# Nanobody substitutions against ribosomal protein eS17

The target is small ribosomal subunit protein eS17 from a Candidatus Lokiarchaeota archaeon.

Target sequence: MCGKVRTETIKKYANKIYETFSDKFNLDFENNKKVLKDYTIYNSKHFRNRIAGYITRILKTKMMQEKIDNQDTS

Starting nanobody binder, numbered sequentially along the chain: QVQLVESGGGSVQAGGSLRLSCAASGKTDSINAMGWFRQAPGKEREGVAALSTRGDITYYADSVKGRFTVSLDNAKNTVYLQMNSLKPEDTALYYCAAGPIFIKHQLSASNFDYWGQGTQVTVSA

Every structure and binding outcome here is a computed prediction, with no measurement behind it.

## Round 1: D to Q at position 29

The binder's D29, in CDR1, hydrogen-bonds through its backbone to target N43. With Q in its place, predicted affinity is essentially unchanged. Q29 only grazes N43, which suggests that neither the bond nor the negative charge matters much. The starting design remains the parent sequence.

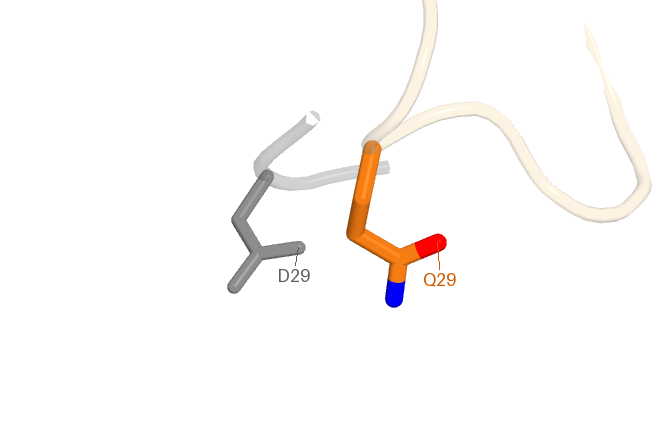
D to Q at position 29, with no target residue near enough to draw; close-ups show old side chains in gray, new ones in orange and target residues in blue. Only one of the repeated predictions is pictured each time, with dashes for its possible hydrogen bonds; the discussion ignores those that don't recur across predictions.

## Round 2: I to N at position 103, S to T at position 110

Both substitutions fall in CDR3, where I103 packs against target I17 and F21, and S110 hydrogen-bonds to target K16. The pair scores below the parent sequence and is dropped. No reliable pose emerges. A polar amide probably suits that hydrophobic patch poorly, but this round cannot separate the two substitutions.

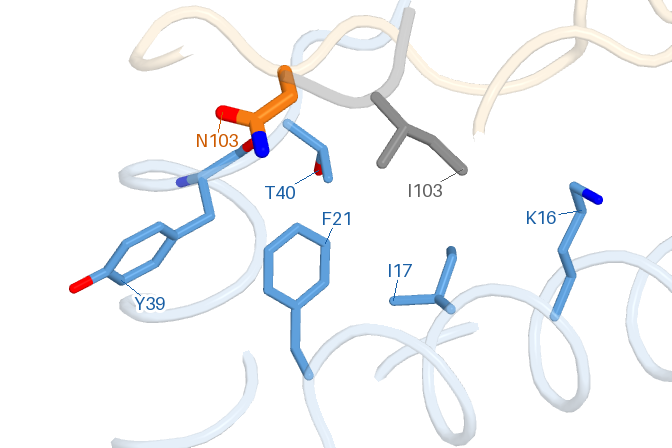
I to N at position 103, with target K16, I17, F21, Y39 and T40.

## Round 3: I to G at position 103

G alone now replaces I103, removing the side chain that rests on target I17 and F21. This is predicted to diminish binding and is not kept. The pose is again uncertain, but the loss with both N and G suggests that this helical surface needs a hydrophobic partner.

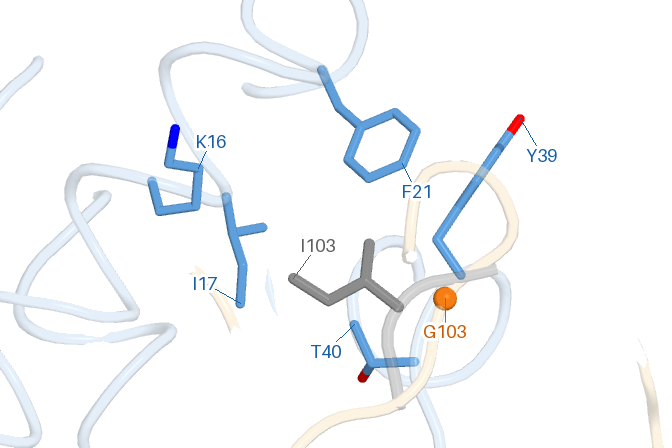
I to G at position 103, overlaid on the parent's pose, with target K16, I17, F21, Y39 and T40.

## Round 4: D to T at position 29

T replaces D29, whose backbone bonds to target N43. The variant scores level with the parent sequence, which stays. T29 hardly reaches N43, while binder N32 gains a hydrogen bond to it. As with Q, the position appears tolerant.

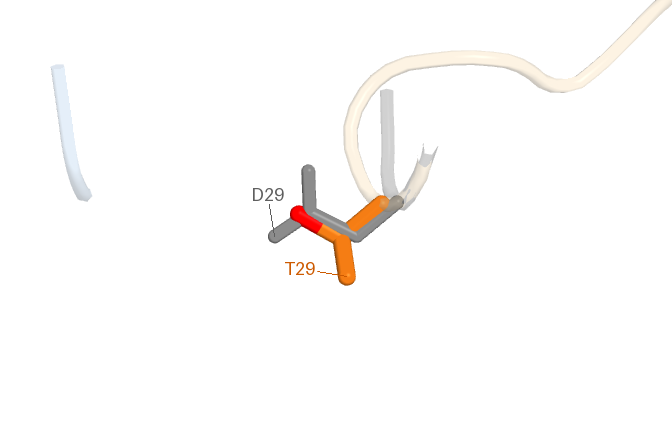
D to T at position 29, with no target residue near enough to draw.

## Round 5: R to V at position 54

In CDR2, R54 lies against target N43 and gives way to the smaller, uncharged V. The modelled interaction holds steady, and R is retained. V54 still packs on N43, though binder D29 and N32 lose their contacts there, and Q106 gains packing on target T20. A long, charged side chain seems unnecessary here.

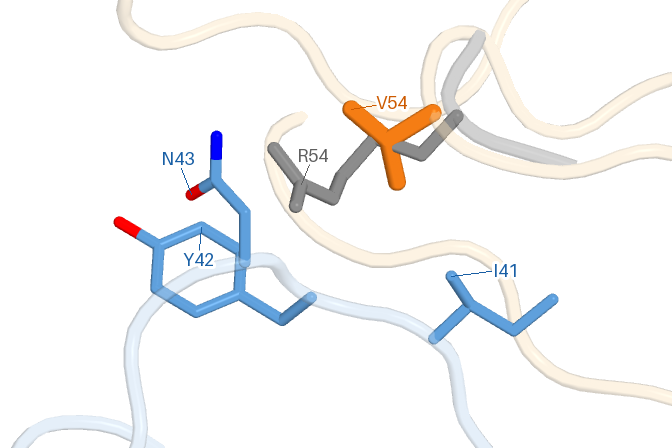
R to V at position 54, with target I41, Y42 and N43.

## Round 6: S to R at position 108

R replaces S108, a CDR3 residue with no consistent target contact. Predicted affinity stays about the same, so the parent sequence stands. The variant's pose is too uncertain to show what R108 touches.

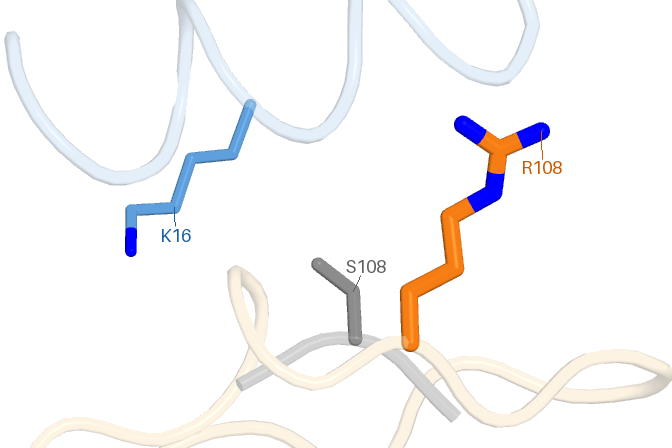
S to R at position 108, with target K16.

## Round 7: P to L at position 100, N to T at position 111

In CDR3, P100 packs on target Y13, and the backbone of N111 hydrogen-bonds to the same residue. Together the substitutions are predicted to boost binding, and the variant becomes the parent sequence.

L100 keeps the packing and adds a backbone hydrogen bond to Y13. T111 trades its bond for packing on target K16, and binder N32 slips off target N43. Replacing proline frees a backbone NH and relaxes the loop's geometry, which may help it fit Y13, but neither substitution can be credited alone.

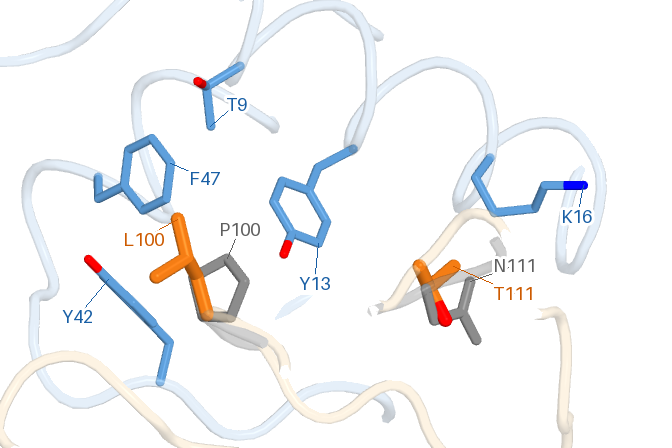
P to L at position 100 and N to T at position 111, with target T9, Y13, K16, Y42 and F47.

## Round 8: F to V at position 102, S to W at position 108

F102 packs on target I41 and pairs with it backbone to backbone, while S108 now rests on target K16. With V and W in these places, predicted affinity decreases sharply, and both are discarded. There is no dependable pose to inspect. Losing the aromatic ring or crowding K16 could each be responsible.

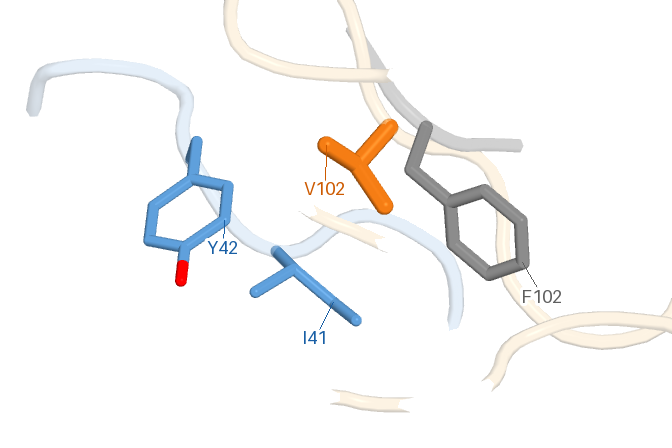
F to V at position 102, with target I41 and Y42.

## Round 9: N to I at position 32, H to Y at position 105

N32 in CDR1 touches target Y42, and H105 in CDR3 touches target Y39. The modelled interaction gets much stronger, and both substitutions enter the parent sequence.

I32 spans the target loop at I41, Y42 and N43, while Y105 stays on Y39. Binder R54 gains a hydrogen bond to N43, L100 reaches target V5, and I101 leaves Y42. A hydrophobic side chain on the loop and a larger ring beside Y39 plausibly bury more nonpolar surface, though their shares are unknown.

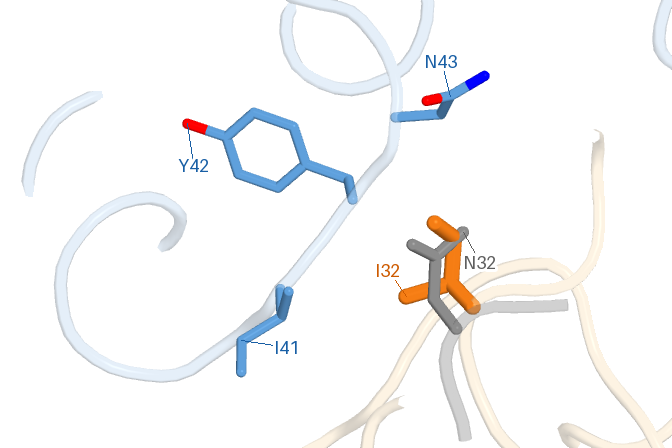
N to I at position 32, with target I41, Y42 and N43.

## Round 10: I to A at position 101, T to Q at position 111

The binder's I101 sits against target Y13, T40 and F47, and T111 against target Y13 and K16. The variant scores far below the parent sequence and is set aside.

A101 touches Y13 and Y42 but no longer T40 or F47. Q111 swaps its packing for a backbone bond to Y13, and binder L100 loses target V5. Alanine probably underfills the space by F47, although Q111 may share the blame.

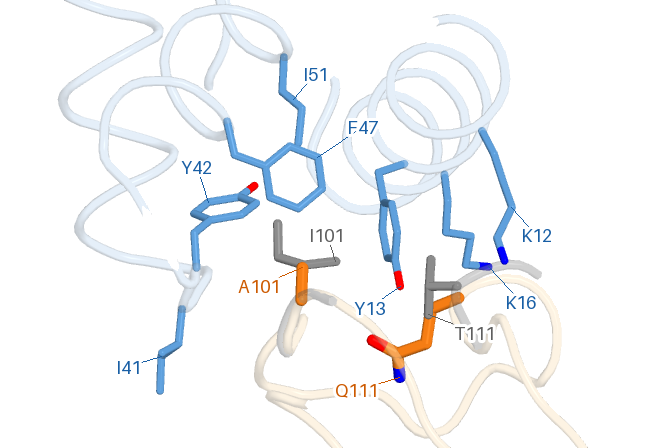
I to A at position 101 and T to Q at position 111, with target K12, Y13, K16, I41, Y42, F47 and I51.

## Round 11: D to A at position 29, L to D at position 100

D29 now only brushes target N43, whereas L100 packs on target V5 and Y13 and bonds to Y13 through its backbone. Predicted affinity decreases, and neither substitution is kept.

A29 has no stable contact, and D100 merely skims target Y13 and F47. Since position 29 tolerated earlier substitutions, the likelier cause is a carboxylate placed on a largely nonpolar surface.

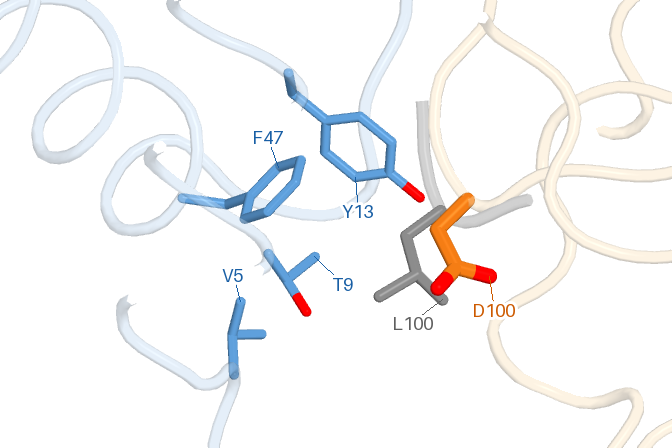
L to D at position 100, with target V5, T9, Y13 and F47.

## Round 12: G to A at position 99

A replaces G99, a CDR3 residue in only faint contact with target Y13. The variant scores above the parent sequence and takes its place. A99 is just as marginal to Y13, and binder K104 loses its packing on target I41, so contacts do not explain the gain. Alanine may restrict the backbone and favor the loop's bound shape.

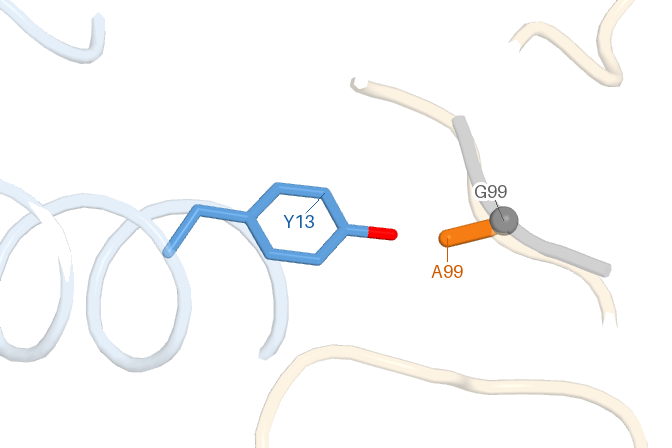
G to A at position 99, with target Y13.

## Round 13: L to V at position 100, S to Y at position 110

L100 covers target V5 and Y13, while S110 is at the fringe of target K12 and K16. The pair is predicted to diminish binding and is not carried forward.

Y110 packs on both lysines, but V100 keeps only its packing on Y13, losing V5 and the backbone bond. Valine may be too short here, though the tyrosine could also carry a cost.

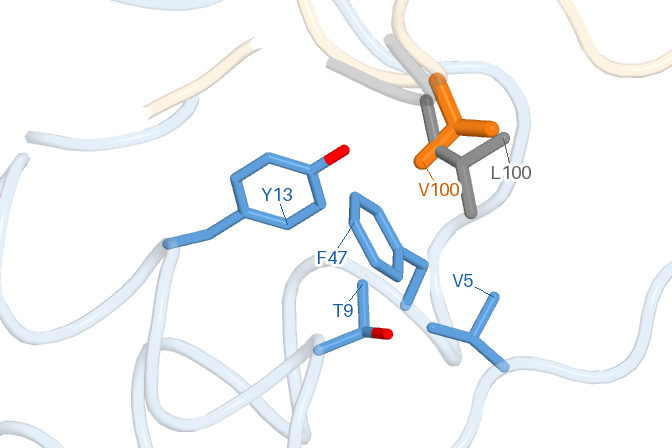
L to V at position 100, with target V5, T9, Y13 and F47.

## Round 14: I to V at position 32, F to L at position 112

I32 lies along target I41, Y42 and N43, and F112 in CDR3 scarcely meets target K12. The modelled interaction gets much weaker, so the parent sequence stays.

V32 and L112 touch the same residues as before, although binder L100 loses target V5. The contacts hardly account for so large a drop. F112 may support the CDR3 fold, or V32 may fill its site less fully.

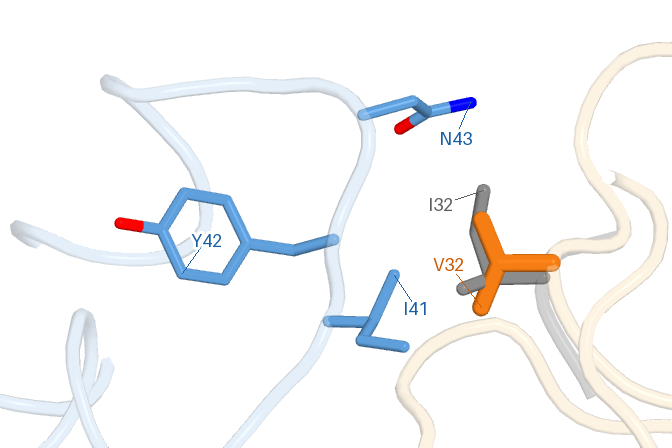
I to V at position 32, with target I41, Y42 and N43.

## Round 15: F to I at position 102, S to W at position 110

F102 holds target I41 by packing and backbone pairing, and S110 grazes target K12 and K16. This variant scores far below the parent sequence and is dropped.

I102 preserves both interactions with I41, and W110 packs on K16. However, binder L100, I103 and Y105 lose target V5, I17 and F21 respectively, the last a contact Y105 has in the current parent. Either substitution may shift CDR3 on the target.

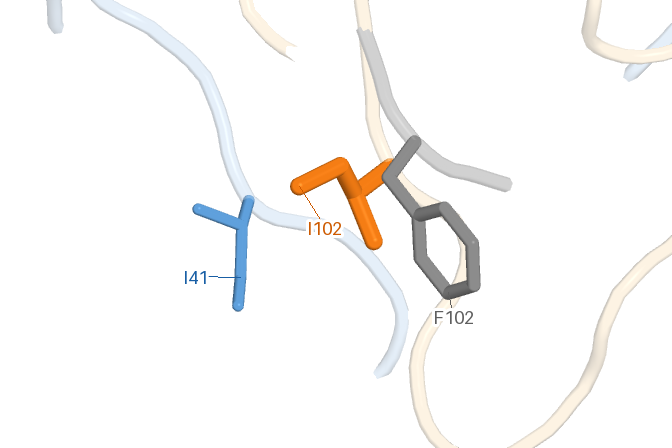
F to I at position 102, with target I41.

## Round 16: Y to M at position 105, S to N at position 110

Y105 packs against target F21 and Y39, with S110 still at the edge of target K12 and K16. Predicted affinity decreases steeply, and the substitutions are discarded.

M105 reaches the same aromatic residues and N110 remains peripheral, so contacts alone give no explanation. A flat ring may fit F21 and Y39 better than a flexible chain, but an effect of N110 cannot be excluded.

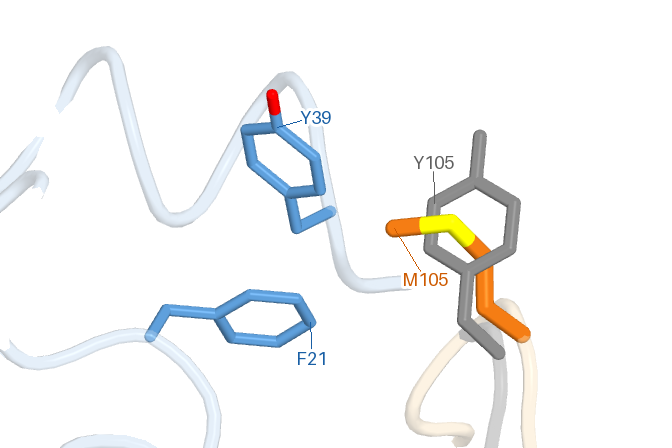
Y to M at position 105, with target F21 and Y39.

## Round 17: I to L at position 101, S to R at position 108

I101 contacts target Y13, T40 and F47, and S108 leans on target K16. The pair is predicted to diminish binding greatly and is not kept.

L101 retains those contacts, adding target I17 and a backbone bond to Y13, while R108 hydrogen-bonds to target T20. Yet binder Y105 loses target F21 and Y39, and L100 loses V5. R108 was neutral in an earlier parent, so leucine's different branching is the likelier cause.

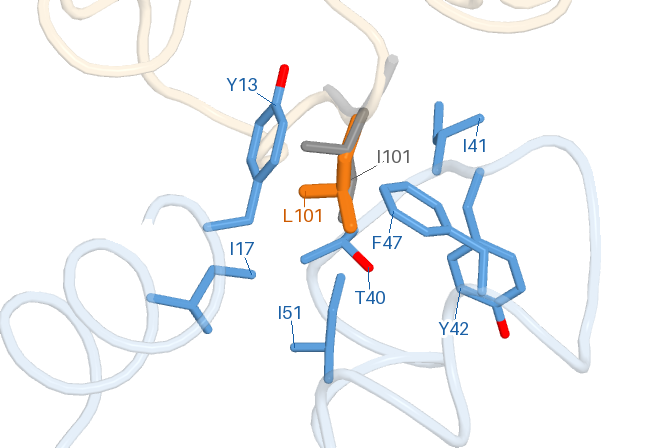
I to L at position 101, with target Y13, I17, T40, I41, Y42, F47 and I51.

## Round 18: F to L at position 102

L alone replaces F102, the backbone and packing partner of target I41. The modelled interaction gets far weaker, and F stays.

L102 keeps both interactions, but binder Y105 leaves target F21, S108 leaves K16, and D113 loses its hydrogen bond to Y13. Together with the V and I variants, this suggests that the aromatic ring helps position the whole loop.

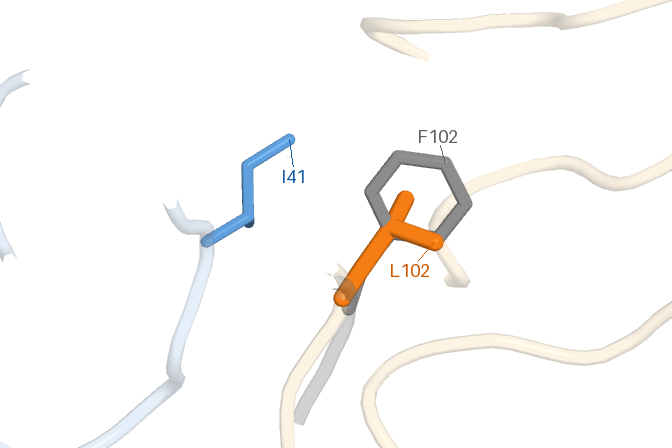
F to L at position 102, with target I41.

## Round 19: I to L at position 101, S to T at position 108

L again replaces I101, which touches target Y13, T40 and F47, while T replaces S108 beside target K16. The variant scores far below the parent sequence and is set aside.

L101 repeats its round 17 contacts, and T108 only skims K16. Once more, binder Y105 loses target F21 and Y39, and L100 loses V5. The same pattern with a different residue at 108 points to leucine displacing its neighbors, although it is never tried alone.

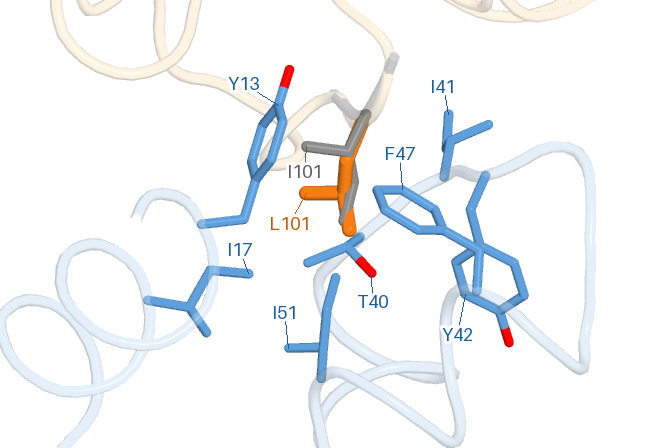
I to L at position 101, with target Y13, I17, T40, I41, Y42, F47 and I51.

## The final design

The best design is the parent sequence from round 12. It carries N to I at position 32, G to A at 99, P to L at 100, H to Y at 105 and N to T at 111. It scores far above the starting design, and its interface is predicted with confidence.

Final sequence: QVQLVESGGGSVQAGGSLRLSCAASGKTDSIIAMGWFRQAPGKEREGVAALSTRGDITYYADSVKGRFTVSLDNAKNTVYLQMNSLKPEDTALYYCAAALIFIKYQLSASTFDYWGQGTQVTVSA

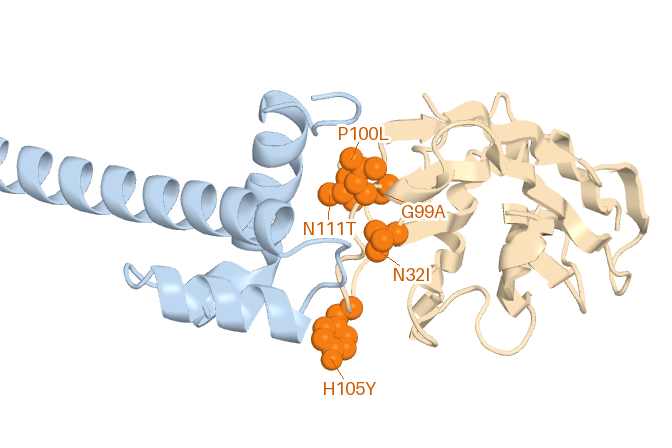
The final complex, with the target in pale blue, the binder in pale orange and the substituted side chains as orange spheres.

## What this target wants

The predictions favor a CDR3 that lays closely fitted hydrophobic side chains across the target. On the binder, that means L100 against target V5 and Y13, branched I101 against Y13, T40 and F47, aromatic F102 against I41, I103 against I17 and F21, and aromatic Y105 against F21 and Y39. From CDR1, I32 covers the target's I41 to N43 loop. Support for F102, I103 and the possibly stiffening A99 comes from single substitutions; the other preferences are inferred from pairs.

Polar contacts frame this core. Binder F102 and K104 pair backbones with target I41 and Y39, and D113 forms a salt bridge with target K12 and a hydrogen bond to Y13, though K104 and D113 are never varied. Binder T111 rests on target Y13 and K16, while positions 29 and 54 appear tolerant.

The predictions argue against charge at binder position 100, a polar or missing side chain at 103, and aliphatic replacements at 102 or 105. Even conservative swaps at 32, 100 and 101 appear only in lower-scoring pairs, as does every substitution at 110. Extra local contacts bring no predicted benefit in variants where the rest of CDR3 loses its fit.